# Tuning a minibinder against ribonuclease 3

The target was ribonuclease 3 from the Terrabacteria group.

Target sequence: MKALLTMLNLPYKDESLYELALTHASFANENQTEKNEKLEFLGDSVIGIMMSDYLYREDLADEGTMTKRRAQAVCEEALVKYAETIKLKDYIKLGRGEMNKGANDAMIADAFEALFGAIYLDLGFKWAQKTFDKVIVPNLNLVWNIKDYKSTLQEYIQAGDKRSISYHITKETGPSHNKEFEASVRLDNIITLGVGTGKTKKEAEQNAAKDALKKGNYDHQETL

Starting binder sequence: MTEADVVAADIIRGILDNIRRKNLDVSDDEIVDLVRRLLHLVFPDVDLTSERIRELLDRVKAEQ

Backbone model:
Amino acid sequence: MKALLTMLNLPYKDESLYELALTHASFANENQTEKNEKLEFLGDSVIGIMMSDYLYREDLADEGTMTKRRAQAVCEEALVKYAETIKLKDYIKLGRGEMNKGANDAMIADAFEALFGAIYLDLGFKWAQKTFDKVIVPNLNLVWNIKDYKSTLQEYIQAGDKRSISYHITKETGPSHNKEFEASVRLDNIITLGVGTGKTKKEAEQNAAKDALKKGNYDHQETL
Amino acid sequence: MTEADVVAADIIRGILDNIRRKNLDVSDDEIVDLVRRLLHLVFPDVDLTSERIRELLDRVKAEQ
């Protein structure tokens, strides 16, 4: 825990807030679980206001675009991506049964939100903002780019013959709590356009679309 | 809508989604108070009233 707070350069005052934030319900008693849920709720709200403010100032004044991008940037998958950059999973306290499985994505996302709740309560909004700028803002491209590859490929294929593309998980390896997936993207279920891997099915599919875009397998046979 | 109104509506959507996903018991008065406090952090020169925030909350609920 102290290693994490030092890495984030936090002048923390109340270690117990951070202990609470990083303790999963499987380890905590009922009263600590209620307090942890309040930290998560507060942290979600604090991240939310900082994200909305960031997107508004990034010349995204259109309410519809801002709402869509905010949802992408603060969803469970996104929070897990940010948490990976600071190795947050390694600091989460789990009960004995849960320790063998490790923290899942929901636990990691909840702990990340609770961490921001703890920072806000302990150090105020200024330090929550600094942590947001250090951990979240530099990694927004990891969240937005995943969707861009699949969407970009779809647009190029539909611009041609209006053929269909499909994603298939072709390989699944590793233990239940550390799976690795291989995906292919195919034209009309037959012609493989690209192949990719990832730690989730979605990540593998995005990397398959990325591979297809790099190869230029789309649109070369038809029109430009 | 003003800049503060746009951000307020966006934050309200996020809070309501979080309440629903986690099945939390949070009153409308608590939501309004939280939104007002959060808005002051990013719009210190703008003071949306609790009545205005409640109007935005009702509007967002009607969207669902």

Every structure and binding outcome described here was predicted by computation rather than measured.

## 1. E3H

Glu3, in the binder's first helix, rested against the target's Tyr56. With histidine there, the mutant ranked lower than the starting design, which remained the template for further mutations. The mutant could not be placed reliably on the target, so its contacts offered no explanation.

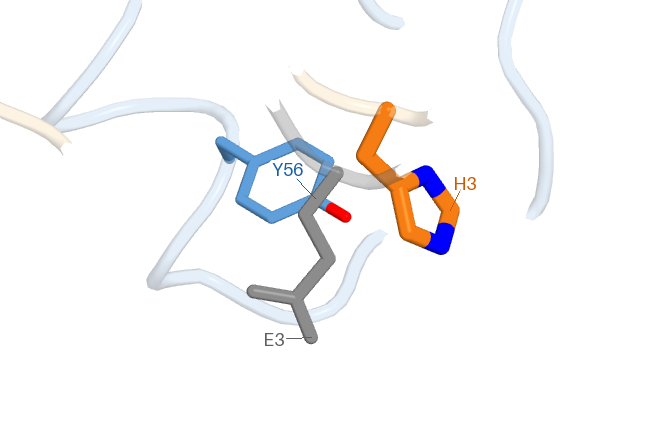
The E3H site beside target Tyr56, with the old side chain in gray, the new one in orange and the target residue in blue. The close-ups each come from a single predicted structure, whose polar contacts are dashed; only those that persist from model to model count as bonds in the text.

## 2. E3H+I15T

This mutant combined E3H with threonine in place of binder Ile15, which touched the target's Phe41. Predicted binding was reduced, and neither mutation was kept. No dependable structure emerged. Threonine offers an aromatic ring less nonpolar surface, but E3H alone had already ranked lower, so the effect of I15T was unclear.

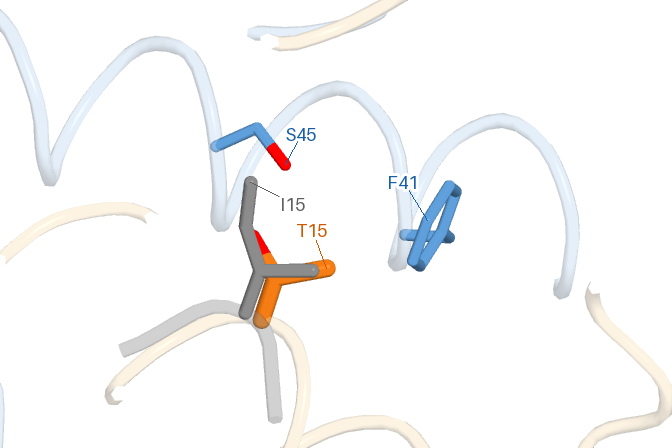
The I15T mutation, shown with target Phe41 and Ser45.

## 3. V42L

Val42, in the binder's second helix, sat against target Ile49, Asp53 and Phe125. The leucine mutant was predicted to bind more weakly, so valine stayed. The modelled complex was uncertain, but the longer side chain may have fitted poorly among those neighbors.

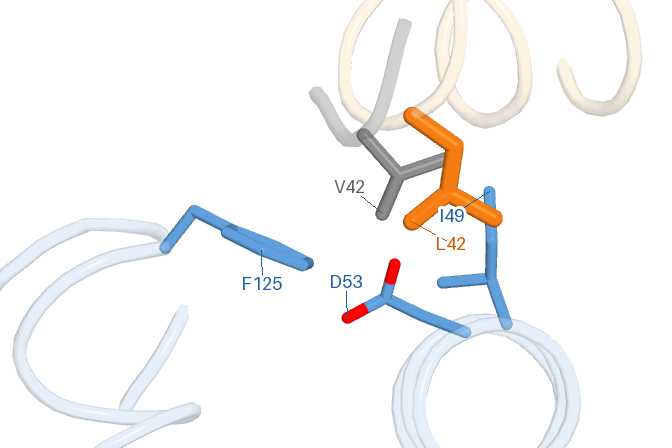
V42L among target Ile49, Asp53 and Phe125.

## 4. V6N

Asparagine replaced Val6, a first-helix residue lying against target Glu63. The mutant ranked lower and was set aside. Its position on the target was unresolved. Asparagine is more polar than valine and a poor helix former, and either property could have mattered.

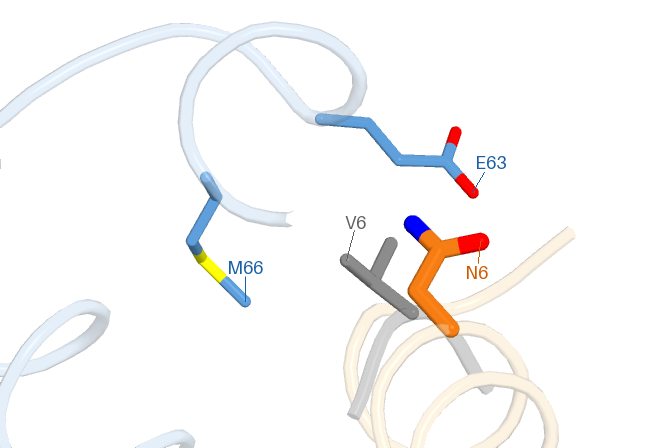
V6N near target Glu63 and Met66.

## 5. L41V

Leu41, in the binder's second helix, contacted target Tyr120 and Phe125. Changing it to valine reduced predicted binding, and the template stayed as it was. There was no trustworthy model of the new contacts. Valine is shorter and branches closer to the backbone, so it may have struggled to reach the two rings.

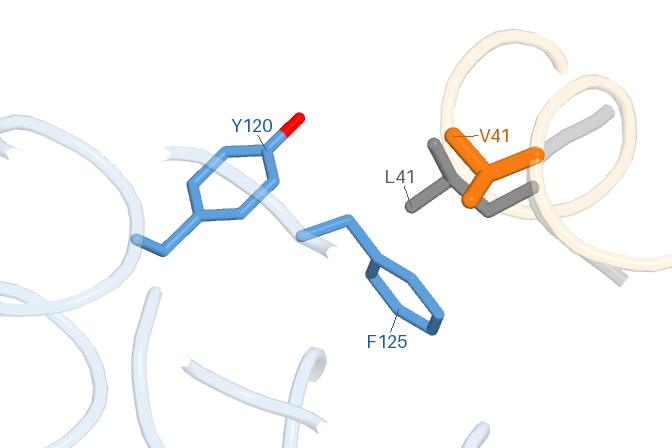
L41V beside target Tyr120 and Phe125.

## 6. I11T

Ile11, in the binder's first helix, lay against target Gly48 and Ile49. The threonine mutant ranked far higher and became the template.

Thr11 still touched Ile49 but no longer Gly48. Binder Val7 gained contacts with target Ser52 and Asp53, while binder Glu3 came close to the similarly charged Asp53. Glycine has no side chain and lets helices approach closely, so a smaller residue facing it may have allowed the binder to settle better.

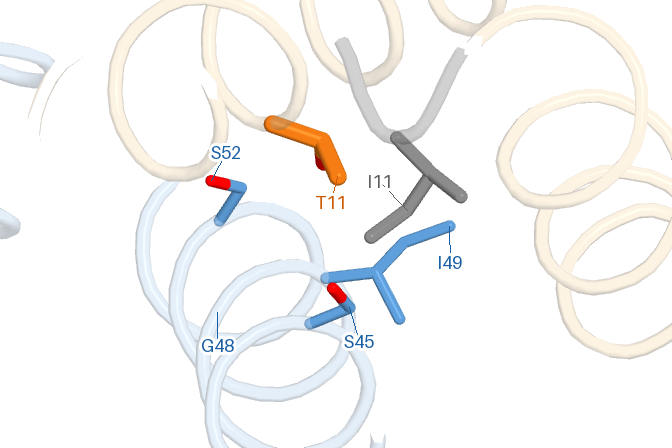
I11T facing target Ser45, Gly48, Ile49 and Ser52.

## 7. D10H+V42F

Binder Asp10, in the first helix, hydrogen-bonded to target Ser52 and Thr67, touched Met66 and formed a salt bridge with Arg70. Binder Val42 met target Ile49, Asp53 and Phe125. With histidine and phenylalanine in their respective places, predicted binding was greatly reduced, and both mutations were dropped.

No reliable complex was obtained. Loss of the carboxylate's polar network, crowding at position 42, or both could have been responsible.

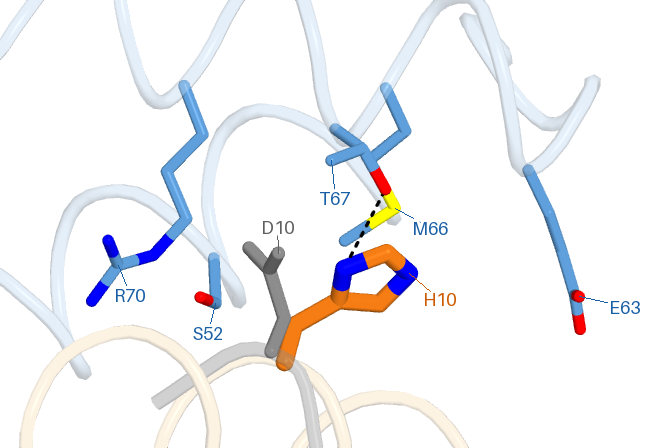
D10H with target Ser52, Glu63, Met66, Thr67 and Arg70.

## 8. L38S

Leu38 extended from the binder's second helix to target Ser45, Val46, Ile49 and Tyr120. The serine mutant ranked far lower, so leucine was retained. Although the new arrangement was uncertain, a small polar side chain probably left this largely nonpolar patch poorly covered.

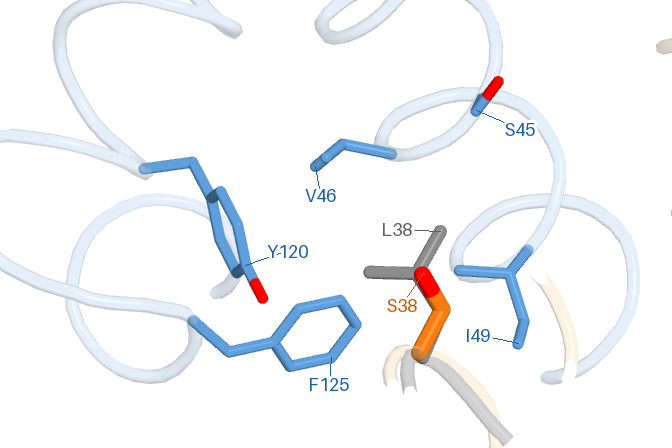
L38S with target Ser45, Val46, Ile49, Tyr120 and Phe125.

## 9. N18D

Asn18, in the binder's first helix, leaned on target Asp44 and hydrogen-bonded to it. The aspartate mutant was predicted to bind much more weakly and was not kept.

Asp18 still touched Asp44, but the hydrogen bond was gone and two negative charges now sat together. Because asparagine and aspartate have nearly the same shape, repulsion and the missing hydrogen-bond donor were the likely causes.

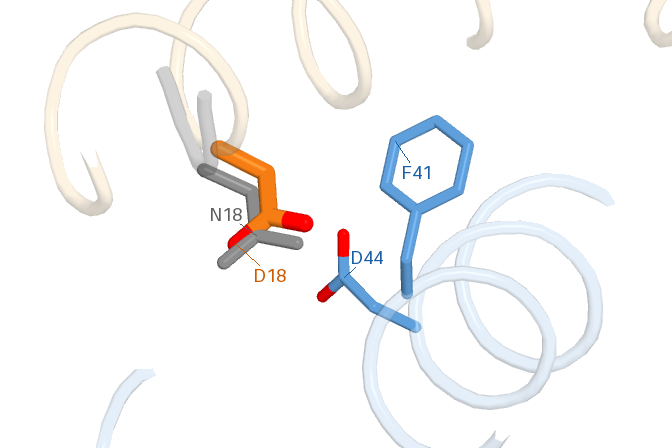
N18D next to target Phe41 and Asp44.

## 10. E3H+N18H

Histidines replaced binder Glu3, which touched target Tyr56 and lay near Asp53, and binder Asn18, the partner of target Asp44. Predicted binding improved, and this mutant became the template, with I11T carried along.

His3 hydrogen-bonded to target Asp53 and contacted Tyr56 and Arg57. His18 lacked the old hydrogen bond but spread across target Glu40, Phe41 and Asp44. Among other shifts, binder Val7 traded target Tyr56 for Ile49, and binder Lys22 lost its salt bridge to target Glu113.

Relief of charge repulsion at position 3 and broader contact at position 18 were both plausible, and neither mutation could be credited alone. E3H had ranked lower in the starting design, where Glu3 was not yet close to Asp53, so its effect may have depended on the background.

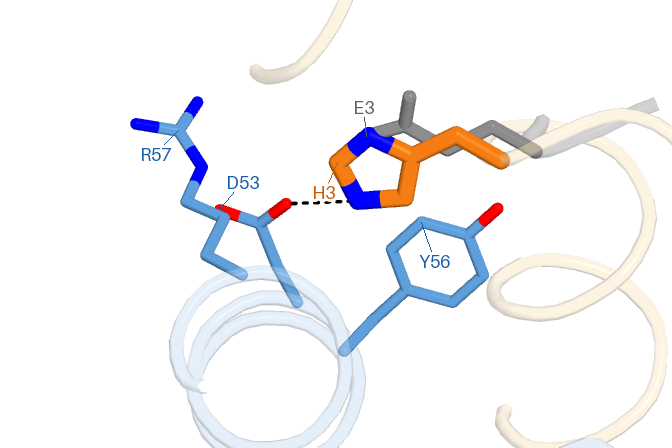
E3H with target Asp53, Tyr56 and Arg57.

## 11. I15V+H18Y

Binder Ile15, touching target Phe41 and Ser45, became valine, while binder His18, touching target Glu40, Phe41 and Asp44, became tyrosine. Predicted binding was essentially unchanged, and the template was retained.

Val15 kept Phe41, and Tyr18 kept Phe41 and Asp44, but binder Lys22 lost its salt bridge to Glu40. Either the lost contacts mattered little or the two mutations offset each other.

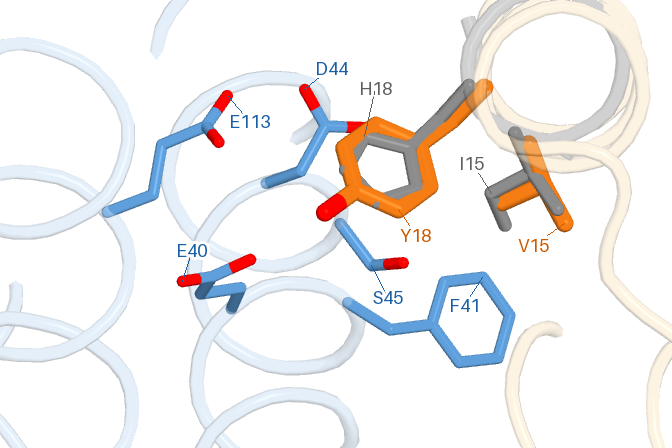
I15V+H18Y with target Glu40, Phe41, Asp44, Ser45 and Glu113.

## 12. L39I

Leu39, in the binder's second helix, touched target Ile49. The isoleucine mutant ranked about level with the template and was not adopted. Ile39 made the same contact, suggesting that either nonpolar shape served here.

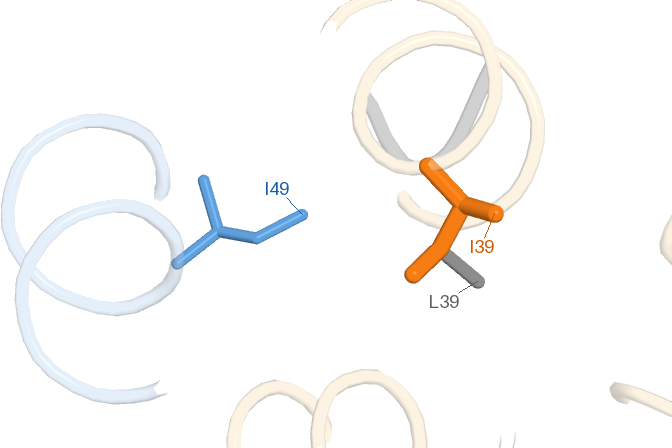
L39I beside target Ile49.

## 13. V7N

Val7, in the binder's first helix, nestled against target Ile49, Ser52 and Asp53. Substituting asparagine sharply reduced predicted binding, so valine stayed.

Asn7 only grazed those residues. Binder His3 also lost its hydrogen bond to Asp53, and binder Asp10 no longer packed against Ser52. Valine's compact nonpolar side chain probably helped to seat this whole stretch of helix.

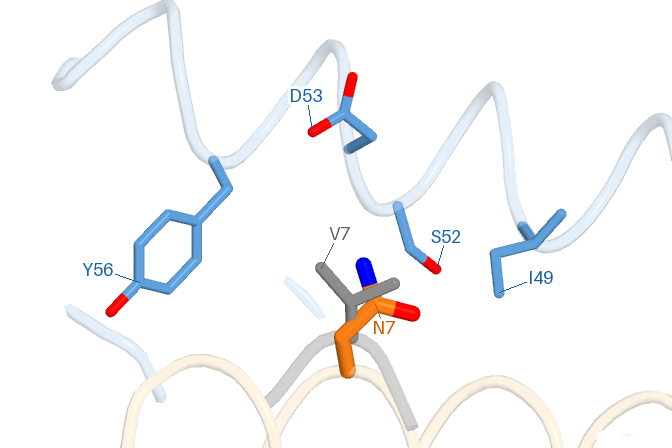
V7N with target Ile49, Ser52, Asp53 and Tyr56.

## 14. I19Y

Ile19, in the first helix, was one of several nonpolar binder residues around target Phe41. With tyrosine there, the mutant ranked far lower and was discarded. The prediction gave no clear binding arrangement, perhaps because the bulky ring did not fit within that cluster.

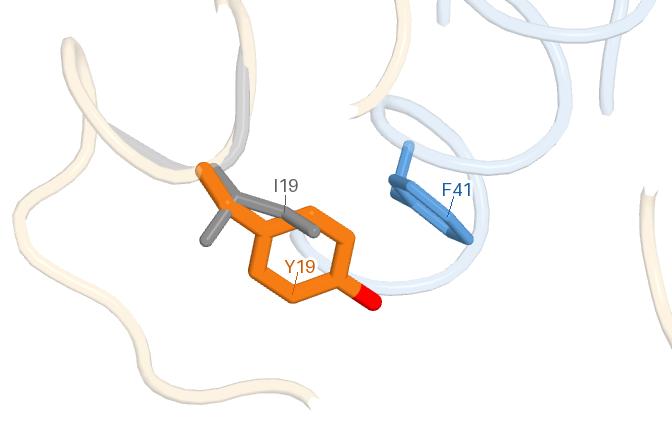
I19Y beside target Phe41.

## 15. M1R

Met1, in the loop at the binder's N-terminus, contacted target Glu63. Arginine left predicted binding about the same and was not carried forward. Arg1 did form a salt bridge with Glu63, but ion pairs at a mobile chain end compete with water and may add little.

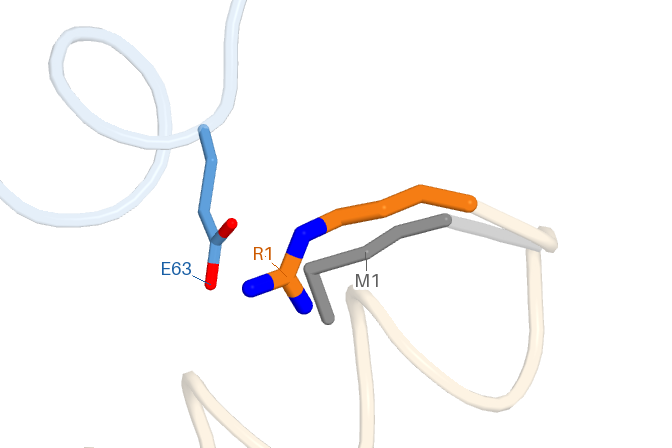
M1R near target Glu63.

## 16. L38Y

In the current template, binder Leu38 contacted target Ser45, Ile49 and Tyr120. The tyrosine mutant was predicted to bind far more weakly, and leucine again remained. The mutant could not be positioned with confidence. Taken with L38S, the result suggested a site that needed a medium-sized nonpolar residue, with serine too small and tyrosine too large.

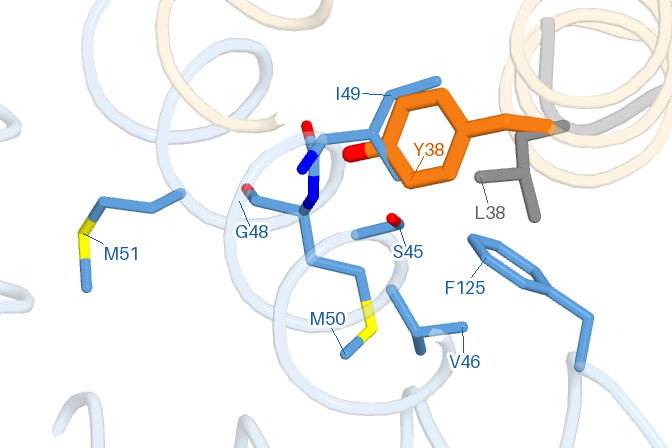
L38Y laid onto the template's pose, with target Ser45, Val46, Gly48, Ile49, Met50, Met51 and Phe125.

## 17. L41D

Aspartate replaced binder Leu41, which still lay against target Tyr120 and Phe125. The mutant was predicted to bind more tightly and became the template.

Asp41 kept both contacts and added a hydrogen bond to Tyr120. Like leucine, and unlike the valine tried earlier, aspartate branches at its second side-chain carbon. It may therefore have preserved the fit while giving the tyrosine hydroxyl a partner.

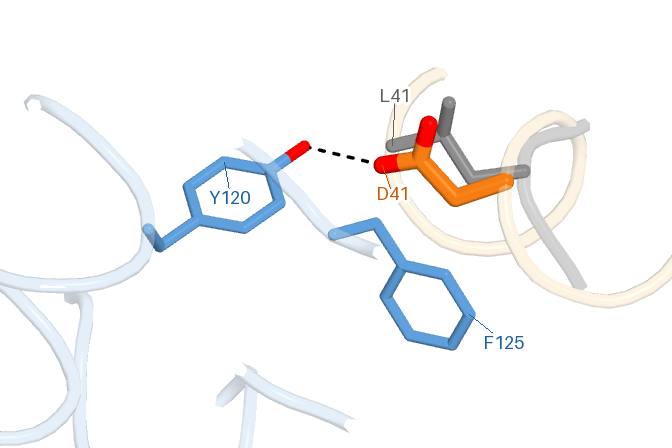
L41D beside target Tyr120 and Phe125.

## The final design and what the predictions favor

The best design was I11T+E3H+N18H+L41D. It ranked far higher than the start, and its interface was predicted with confidence.

Final binder sequence: MTHADVVAADTIRGILDHIRRKNLDVSDDEIVDLVRRLLHDVFPDVDLTSERIRELLDRVKAEQ

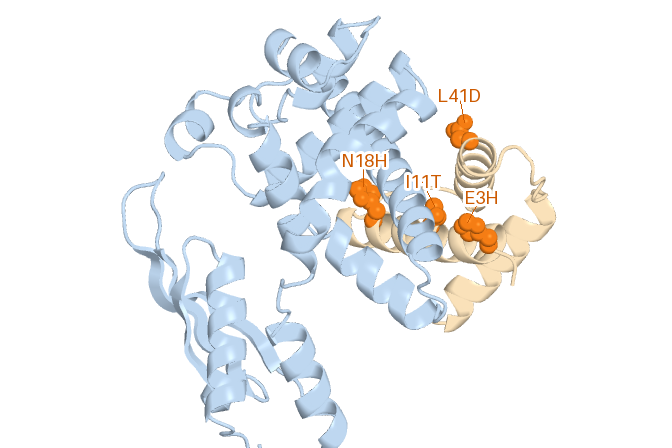
The final complex, with the target in pale blue, the binder in pale orange and the side chains that differ from the start as orange spheres.

Along the binder's first helix, the predictions favor compact residues facing target Ile49: valine at position 7 and threonine at 11. Binder Asp10 supplies a polar network with target Ser52, Thr67 and Arg70, though it was never mutated alone. Histidines at 3 and 18 are favored as a pair, facing target Asp53 and Asp44. Binder Arg13 and Lys22 form modelled salt bridges but were not varied.

Target Phe41 is covered by nonpolar binder residues at 15, 19, 24, 26 and 34. On the second helix, the predictions favor leucine at 38, valine at 42 and, at 41, an aspartate that can hydrogen-bond to target Tyr120. Binder positions 1 and 39 tolerated the mutations tried.

The predictions argue against a negative charge at binder position 18, asparagine at 6 or 7, serine at 38, tyrosine at 19 or 38, valine at 41 and a larger side chain at 42.